The starting design was a 73-residue minibinder that laid two helices, and the loop joining them, against a largely helical, hydrophobic face of a transferase from Clostridia. Nothing here was measured in an experiment: the structures and the effects on binding were all computed.

The target sequence: MKNRFSRAFGRALYALASHFPCSGAKIRIGQREFRAFCARRILTFCGRHVNIERGARFASDISLGDGSSLGVRAYVEEGASIGRDVMMGADCAVFTRNHVFDRTDIPICAQGESPCLPVRIGNDVWIGARVTILPGAVIGDGAVIGAGSVVHGEIPPMSVAAGNPCRVIRMRGDGEGLL

The starting binder: SEKEVKKELMDVVSNLVEIVEKQGEDSFSEEAQEVMFKISEAIFAYVKSDDLEYKEFLVRELKRLQKKLEALQ

The two are predicted to dock like this:
Amino acid sequence: MKNRFSRAFGRALYALASHFPCSGAKIRIGQREFRAFCARRILTFCGRHVNIERGARFASDISLGDGSSLGVRAYVEEGASIGRDVMMGADCAVFTRNHVFDRTDIPICAQGESPCLPVRIGNDVWIGARVTILPGAVIGDGAVIGAGSVVHGEIPPMSVAAGNPCRVIRMRGDGEGLL
Amino acid sequence: SEKEVKKELMDVVSNLVEIVEKQGEDSFSEEAQEVMFKISEAIFAYVKSDDLEYKEFLVRELKRLQKKLEALQ
């Protein structure tokens, strides 16, 4: 578990660093290294060589494996687990809770939220830009998710999937390009 | 100028990052931890402010806190 002051320092530095421009002007630490330093202090489980892009917002209890990235302006809610070597495009969102709407006699906003429905993203996954991942989703190792997809349920390992709802198009290794 | 203040801020931040990485958070005394919380508060205040004079003050405060942290090593 991270020390509370370490997390506070990481959050303070991230507030500064999350708005740094993408341009490649070098500083002593470098923008990418600096945001990674922040993430290692904020996250309970953070791998080495992670890349946190400008504007990413994430809960402190998510896990992010070695070599993985959060894309520009990514939004990742509590309870998400992201494995090793994940590439994530810009503007992706990972949600882990739903509003409750079972009752029809009171407004939805008065019914609260579900418990956390964890999301699991495996290893060696490529998530295209603007992908929305819904509560409880599982993306298997080696999957490729097409840009703009809405992922609900399970995406098998090694699959190429896209759409809303996201569906398997083919398996990796058959030689056809996608996206 | 704002450019000079930002440069001074980033120099202090780089030094603080180096201190934390070199020593390791687990070895910080209770007093050093308290200094780190004050450092964090000053950085947050800097990020939220549009007042150049206040930003200059916060950078001076961060430099003072860095020196205090170094003395506690």

Along the binder's first helix, L9, M10, V13, L16, V17 and V20 covered a patch formed by the target's F9, L13, L16, F20, F34 and F37. The second helix ran along the target from R4 and F5 to A15 and L16. Between the helices, binder E25 made a hydrogen bond to target S6 and a salt bridge to target R41.

The first step swapped F to L at position 37 of the binder, and the design ranked higher. The phenylalanine had rested against target R4, F5 and A8, whereas leucine kept only F5. Elsewhere, binder E18 gained a salt bridge to target R28. The large ring was apparently dispensable, and this variant became the running best.

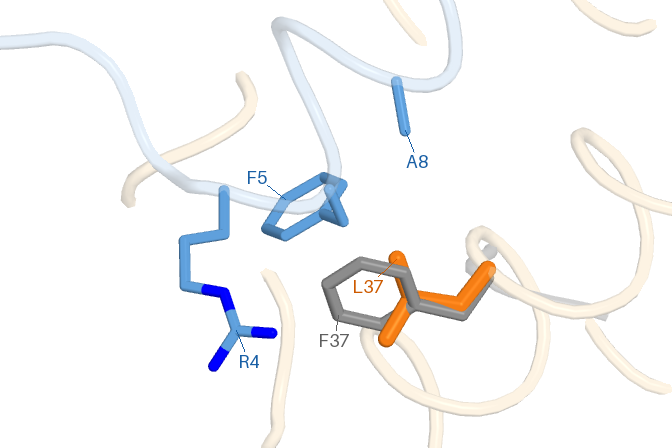
F to L at position 37, with the old side chain in gray, the new one in orange, and target R4, F5 and A8 in blue. In every panel, a dashed line is a polar contact in that particular model; the text goes by what most predictions agree on, which may be fewer bonds.

Next came L to N at position 37 with F to L at position 44, and predicted affinity rose. Asparagine only grazed target F5 and A8, while L44 held on to target A12 and let go of R11 and A15. Binder M10 traded target I27 for F34, binder L16 eased away from target F9, and the new salt bridge disappeared. These contacts offered no clear reason for the gain, but both swaps were carried forward.

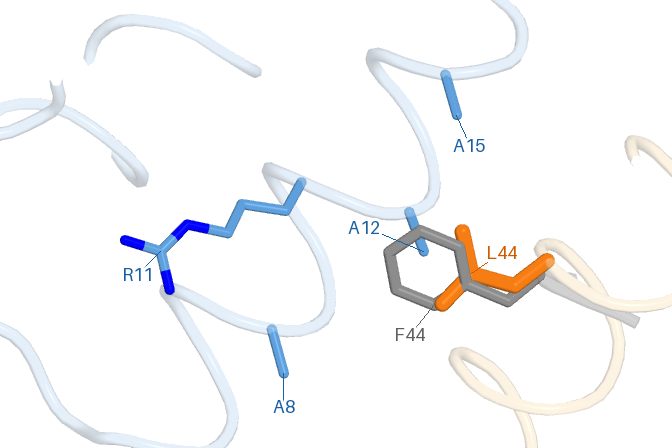
F to L at position 44, beside target A8, R11, A12 and A15.

Swapping E to T at position 25 and L to I at position 44 was strongly disfavored by the calculation. Isoleucine still met target A12. Threonine stayed against target F5 and S6 but, being short and uncharged, lost the hydrogen bond to S6 and the salt bridge to R41. That loss seemed the likelier cause, although the two swaps were not separated.

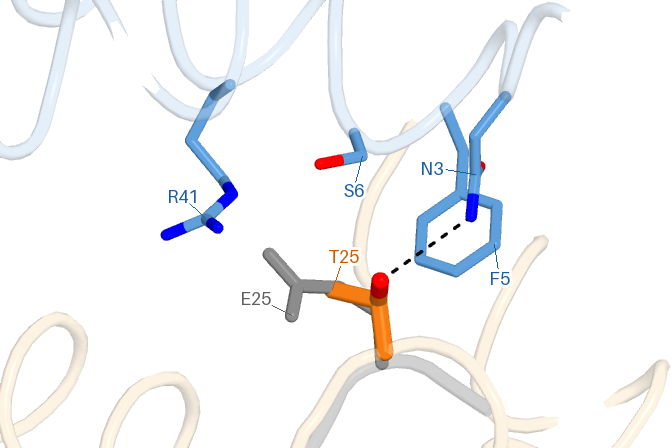
E to T at position 25, with target N3, F5, S6 and R41.

With M to L at position 10 and D to Y at position 26, the design ranked far lower than the running best. Methionine had lain against target F20 and F34, and aspartate had just brushed target N3. The variant could not be placed reliably, so its contacts were unknown. A branched leucine may have fitted the aromatic rings less well than flexible methionine, or tyrosine may have disturbed the loop.

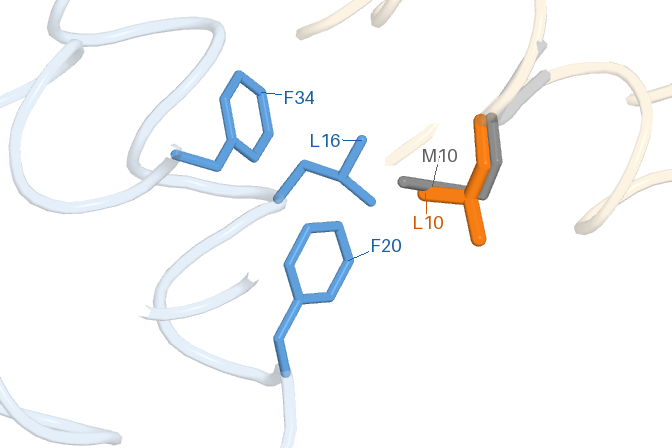
M to L at position 10, near target L16, F20 and F34.

The following step paired D to L at position 26 with F to P at position 28, and the model made binding much less likely. No trustworthy arrangement of the complex emerged. Binder F28 had leaned on target F5, and proline would both remove that ring and constrain the loop's backbone. The loss of the aspartate, shared with the previous step, could also have mattered.

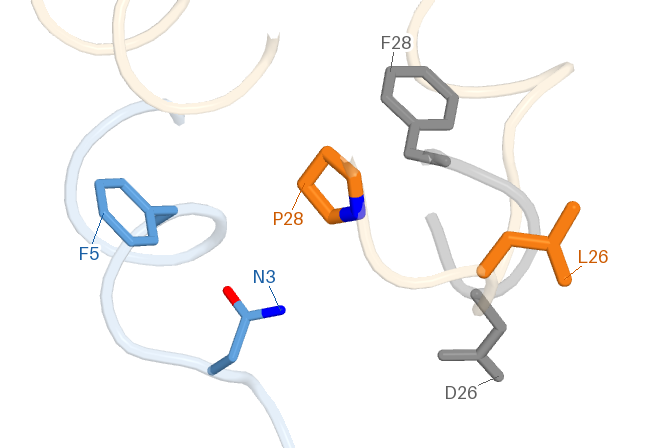
F to P at position 28 and D to L at position 26, with target N3 and F5.

A single swap, M to E at position 36, was predicted to destabilize the complex severely. Methionine had nestled against target F5 and F9, and with glutamate the binder found no dependable position. Burying a carboxylate against phenylalanines strips away its water without supplying a partner for the charge, which probably explained the result.

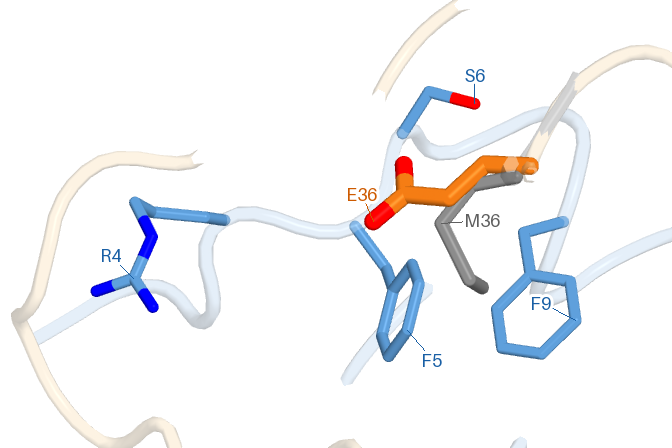
M to E at position 36, among target R4, F5, S6 and F9.

Then came L to F at position 9 and L to R at position 16, and predicted affinity fell sharply. Binder L9 had contacted the target's L16, while the binder's own L16 had sat at the edge of target F9. The new binding geometry was uncertain. Either extra bulk or a charge beside the hydrophobic patch could have been responsible.

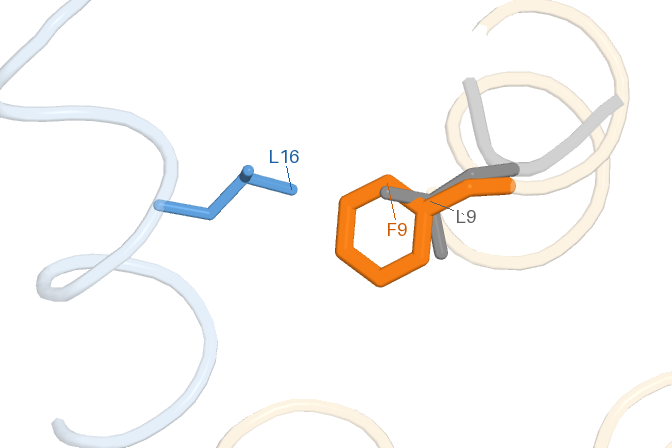
L to F at position 9, with the variant laid onto the earlier design's pose beside target L16.

The calculation weighed V to E at position 17 together with E to L at position 25, and heavily disfavored the pair. Again it gave no reliable placement. The swaps put a charge where valine had met target F34 and F37, and a hydrocarbon where glutamate had bonded to target S6 and R41. Each plausibly offered its site unsuitable chemistry.

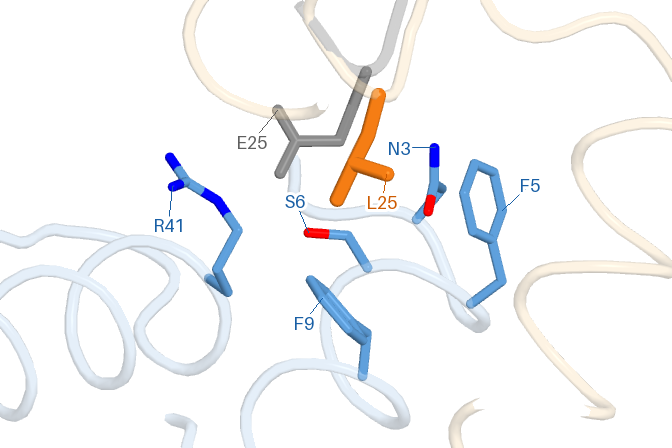
E to L at position 25, with target N3, F5, S6, F9 and R41.

After S to R at position 14 and F to L at position 28, the design ranked much lower. Serine had scarcely reached target F34, whereas arginine lay against it and hydrogen-bonded to the backbone of target I29. Leucine, however, made no lasting contact, and target F5 lost both the binder's ring and its contact with binder E25. The weakened cover over F5 may have outweighed whatever arginine added.

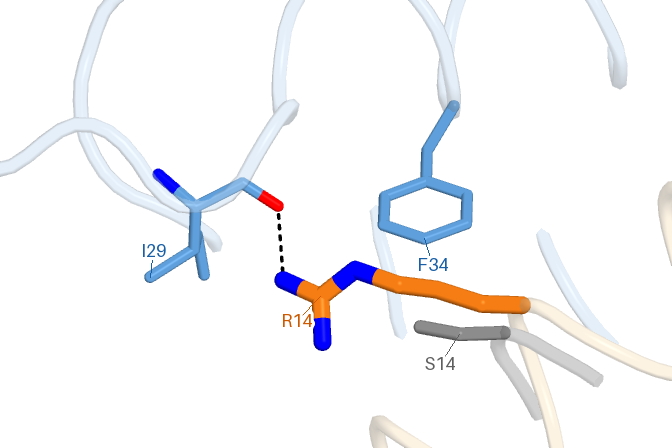
S to R at position 14, next to target I29 and F34.

The swap of V to I at position 17 was disfavored. Isoleucine kept valine's contacts with target F34 and F37 and also reached target L13. The contacts alone did not explain the drop, though the extra carbon may have crowded a site that valine already filled.

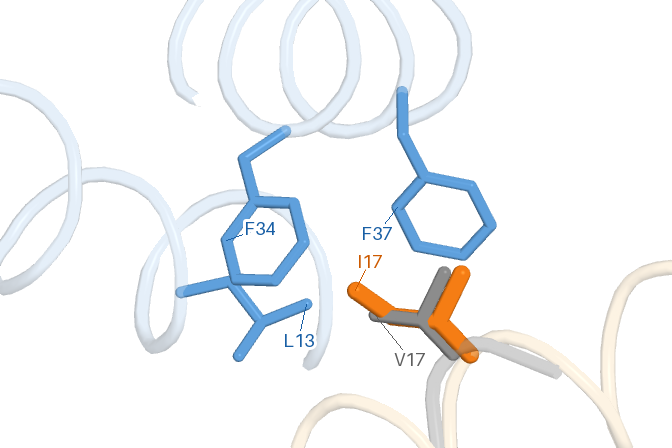
V to I at position 17, with target L13, F34 and F37.

The next step combined K to F at position 6 with E to D at position 25, and was predicted to stabilize the complex. Lysine had made no consistent contact, but phenylalanine settled against target F20. Aspartate preserved the bonds to target S6 and R41 and drew up against target N3, hydrogen-bonding to its backbone. Binder V17 also gained target F9. The aromatic pairing, the shorter acid or both may have helped, and the two swaps entered the running best.

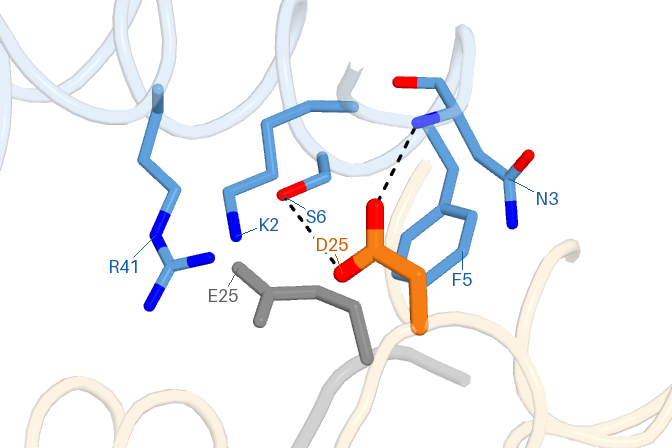
E to D at position 25, surrounded by target K2, N3, F5, S6 and R41.

From that design, E to L at position 21 with D to E at position 25 lowered predicted affinity. Leucine still touched target F37 but could not keep the salt bridge that binder E21 by then made with target R40. Glutamate at position 25 retained target S6 and R41 while losing N3, and binder V17 slipped off target F9.

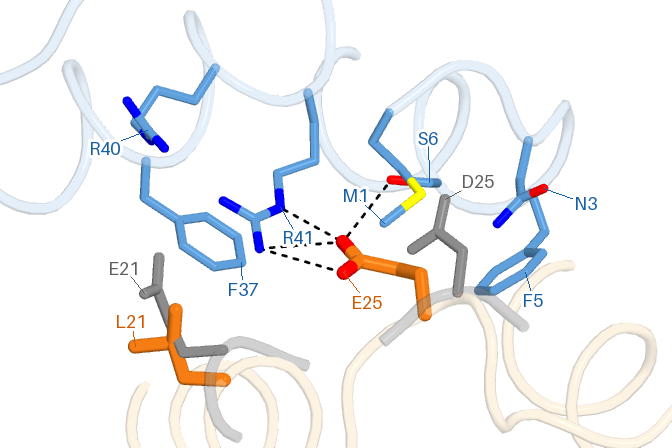
D to E at position 25 and E to L at position 21, with target residues including N3, S6, F37, R40 and R41.

On its own, E to L at position 21 ranked far lower than the running best. The bridge to target R40 vanished again, as did the hydrogen bond from binder D25 to target N3. The first helix lost some packing against target F34 and F37, although the second gained some against A8 and L16. This suggested that the acid helped seat the first helix. Why the penalty was milder with glutamate at position 25 remained unclear.

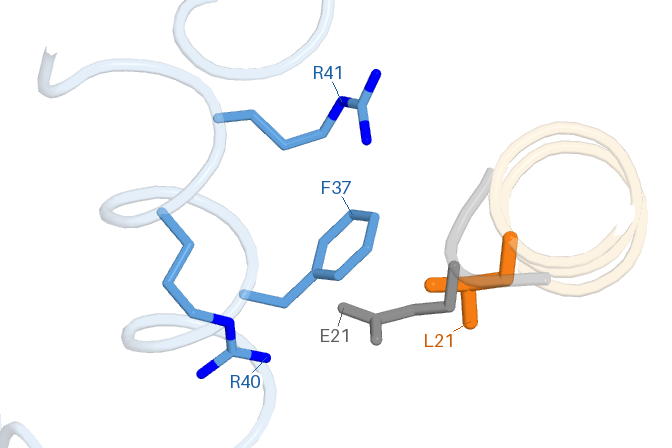
E to L at position 21, beside target F37, R40 and R41.

Swapping F to M at position 6 and V to L at position 17 left the design far less likely to bind, by the model, and without a well-defined place on the target. The ring had met target F20, and valine had fitted among target F9, F34 and F37. Crowding at position 17 would agree with the isoleucine result, but losing the ring may also have contributed.

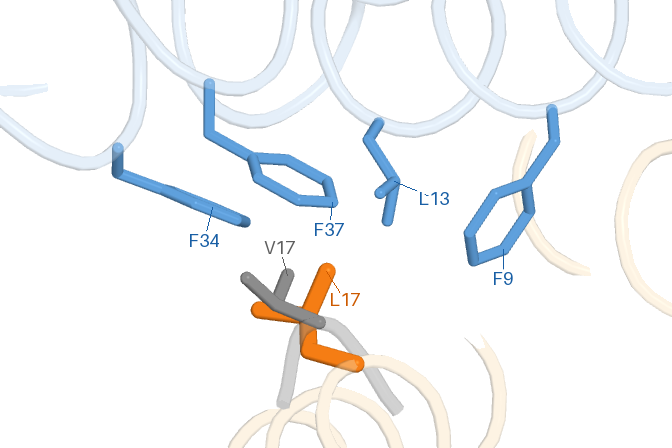
V to L at position 17, among target F9, L13, F34 and F37.

With V to I at position 47, predicted affinity fell steeply. Both side chains touched target A15 and L16, so the contacts gave no explanation. Perhaps the helices sat too close there to admit a larger residue.

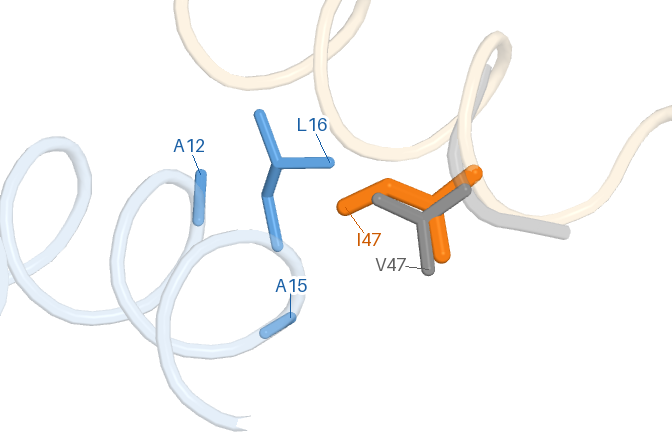
V to I at position 47, with target A12, A15 and L16.

The best design overall therefore carried K to F at position 6, E to D at position 25, F to N at position 37 and F to L at position 44. It ranked far higher than the start, and its interface was predicted with confidence.

Its sequence: SEKEVFKELMDVVSNLVEIVEKQGDDSFSEEAQEVMNKISEAILAYVKSDDLEYKEFLVRELKRLQKKLEALQ

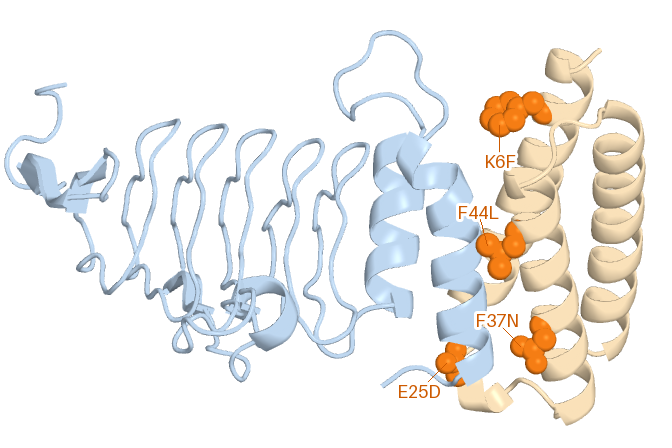
The whole final complex, with the target in pale blue, the binder in pale orange and the side chains that differ from the start as orange spheres.

For this target, the predictions favored a closely fitted hydrophobic face with acids at its edge. On the binder's first helix, F6 and M10 covered target F20, while L9, V13, L16, V17 and V20 met the neighboring leucines and phenylalanines. Binder F28 and M36 covered target F5, with M36 also reaching F9, and binder I39, I43, L44 and V47 continued along that target helix. The favored acids were glutamate at position 21, facing target R40, and aspartate at position 25, facing target N3, S6 and R41, though aspartate's gain arrived together with the ring at position 6. Binder positions 37 and 44 needed no aromatic ring.

The calculations argued against removing either acid, putting a charge into the hydrophobic face, most clearly at position 36, and enlarging the valines at positions 17 and 47. On the less direct evidence of paired swaps, they also favored leaving the loop's D26 and F28 in place.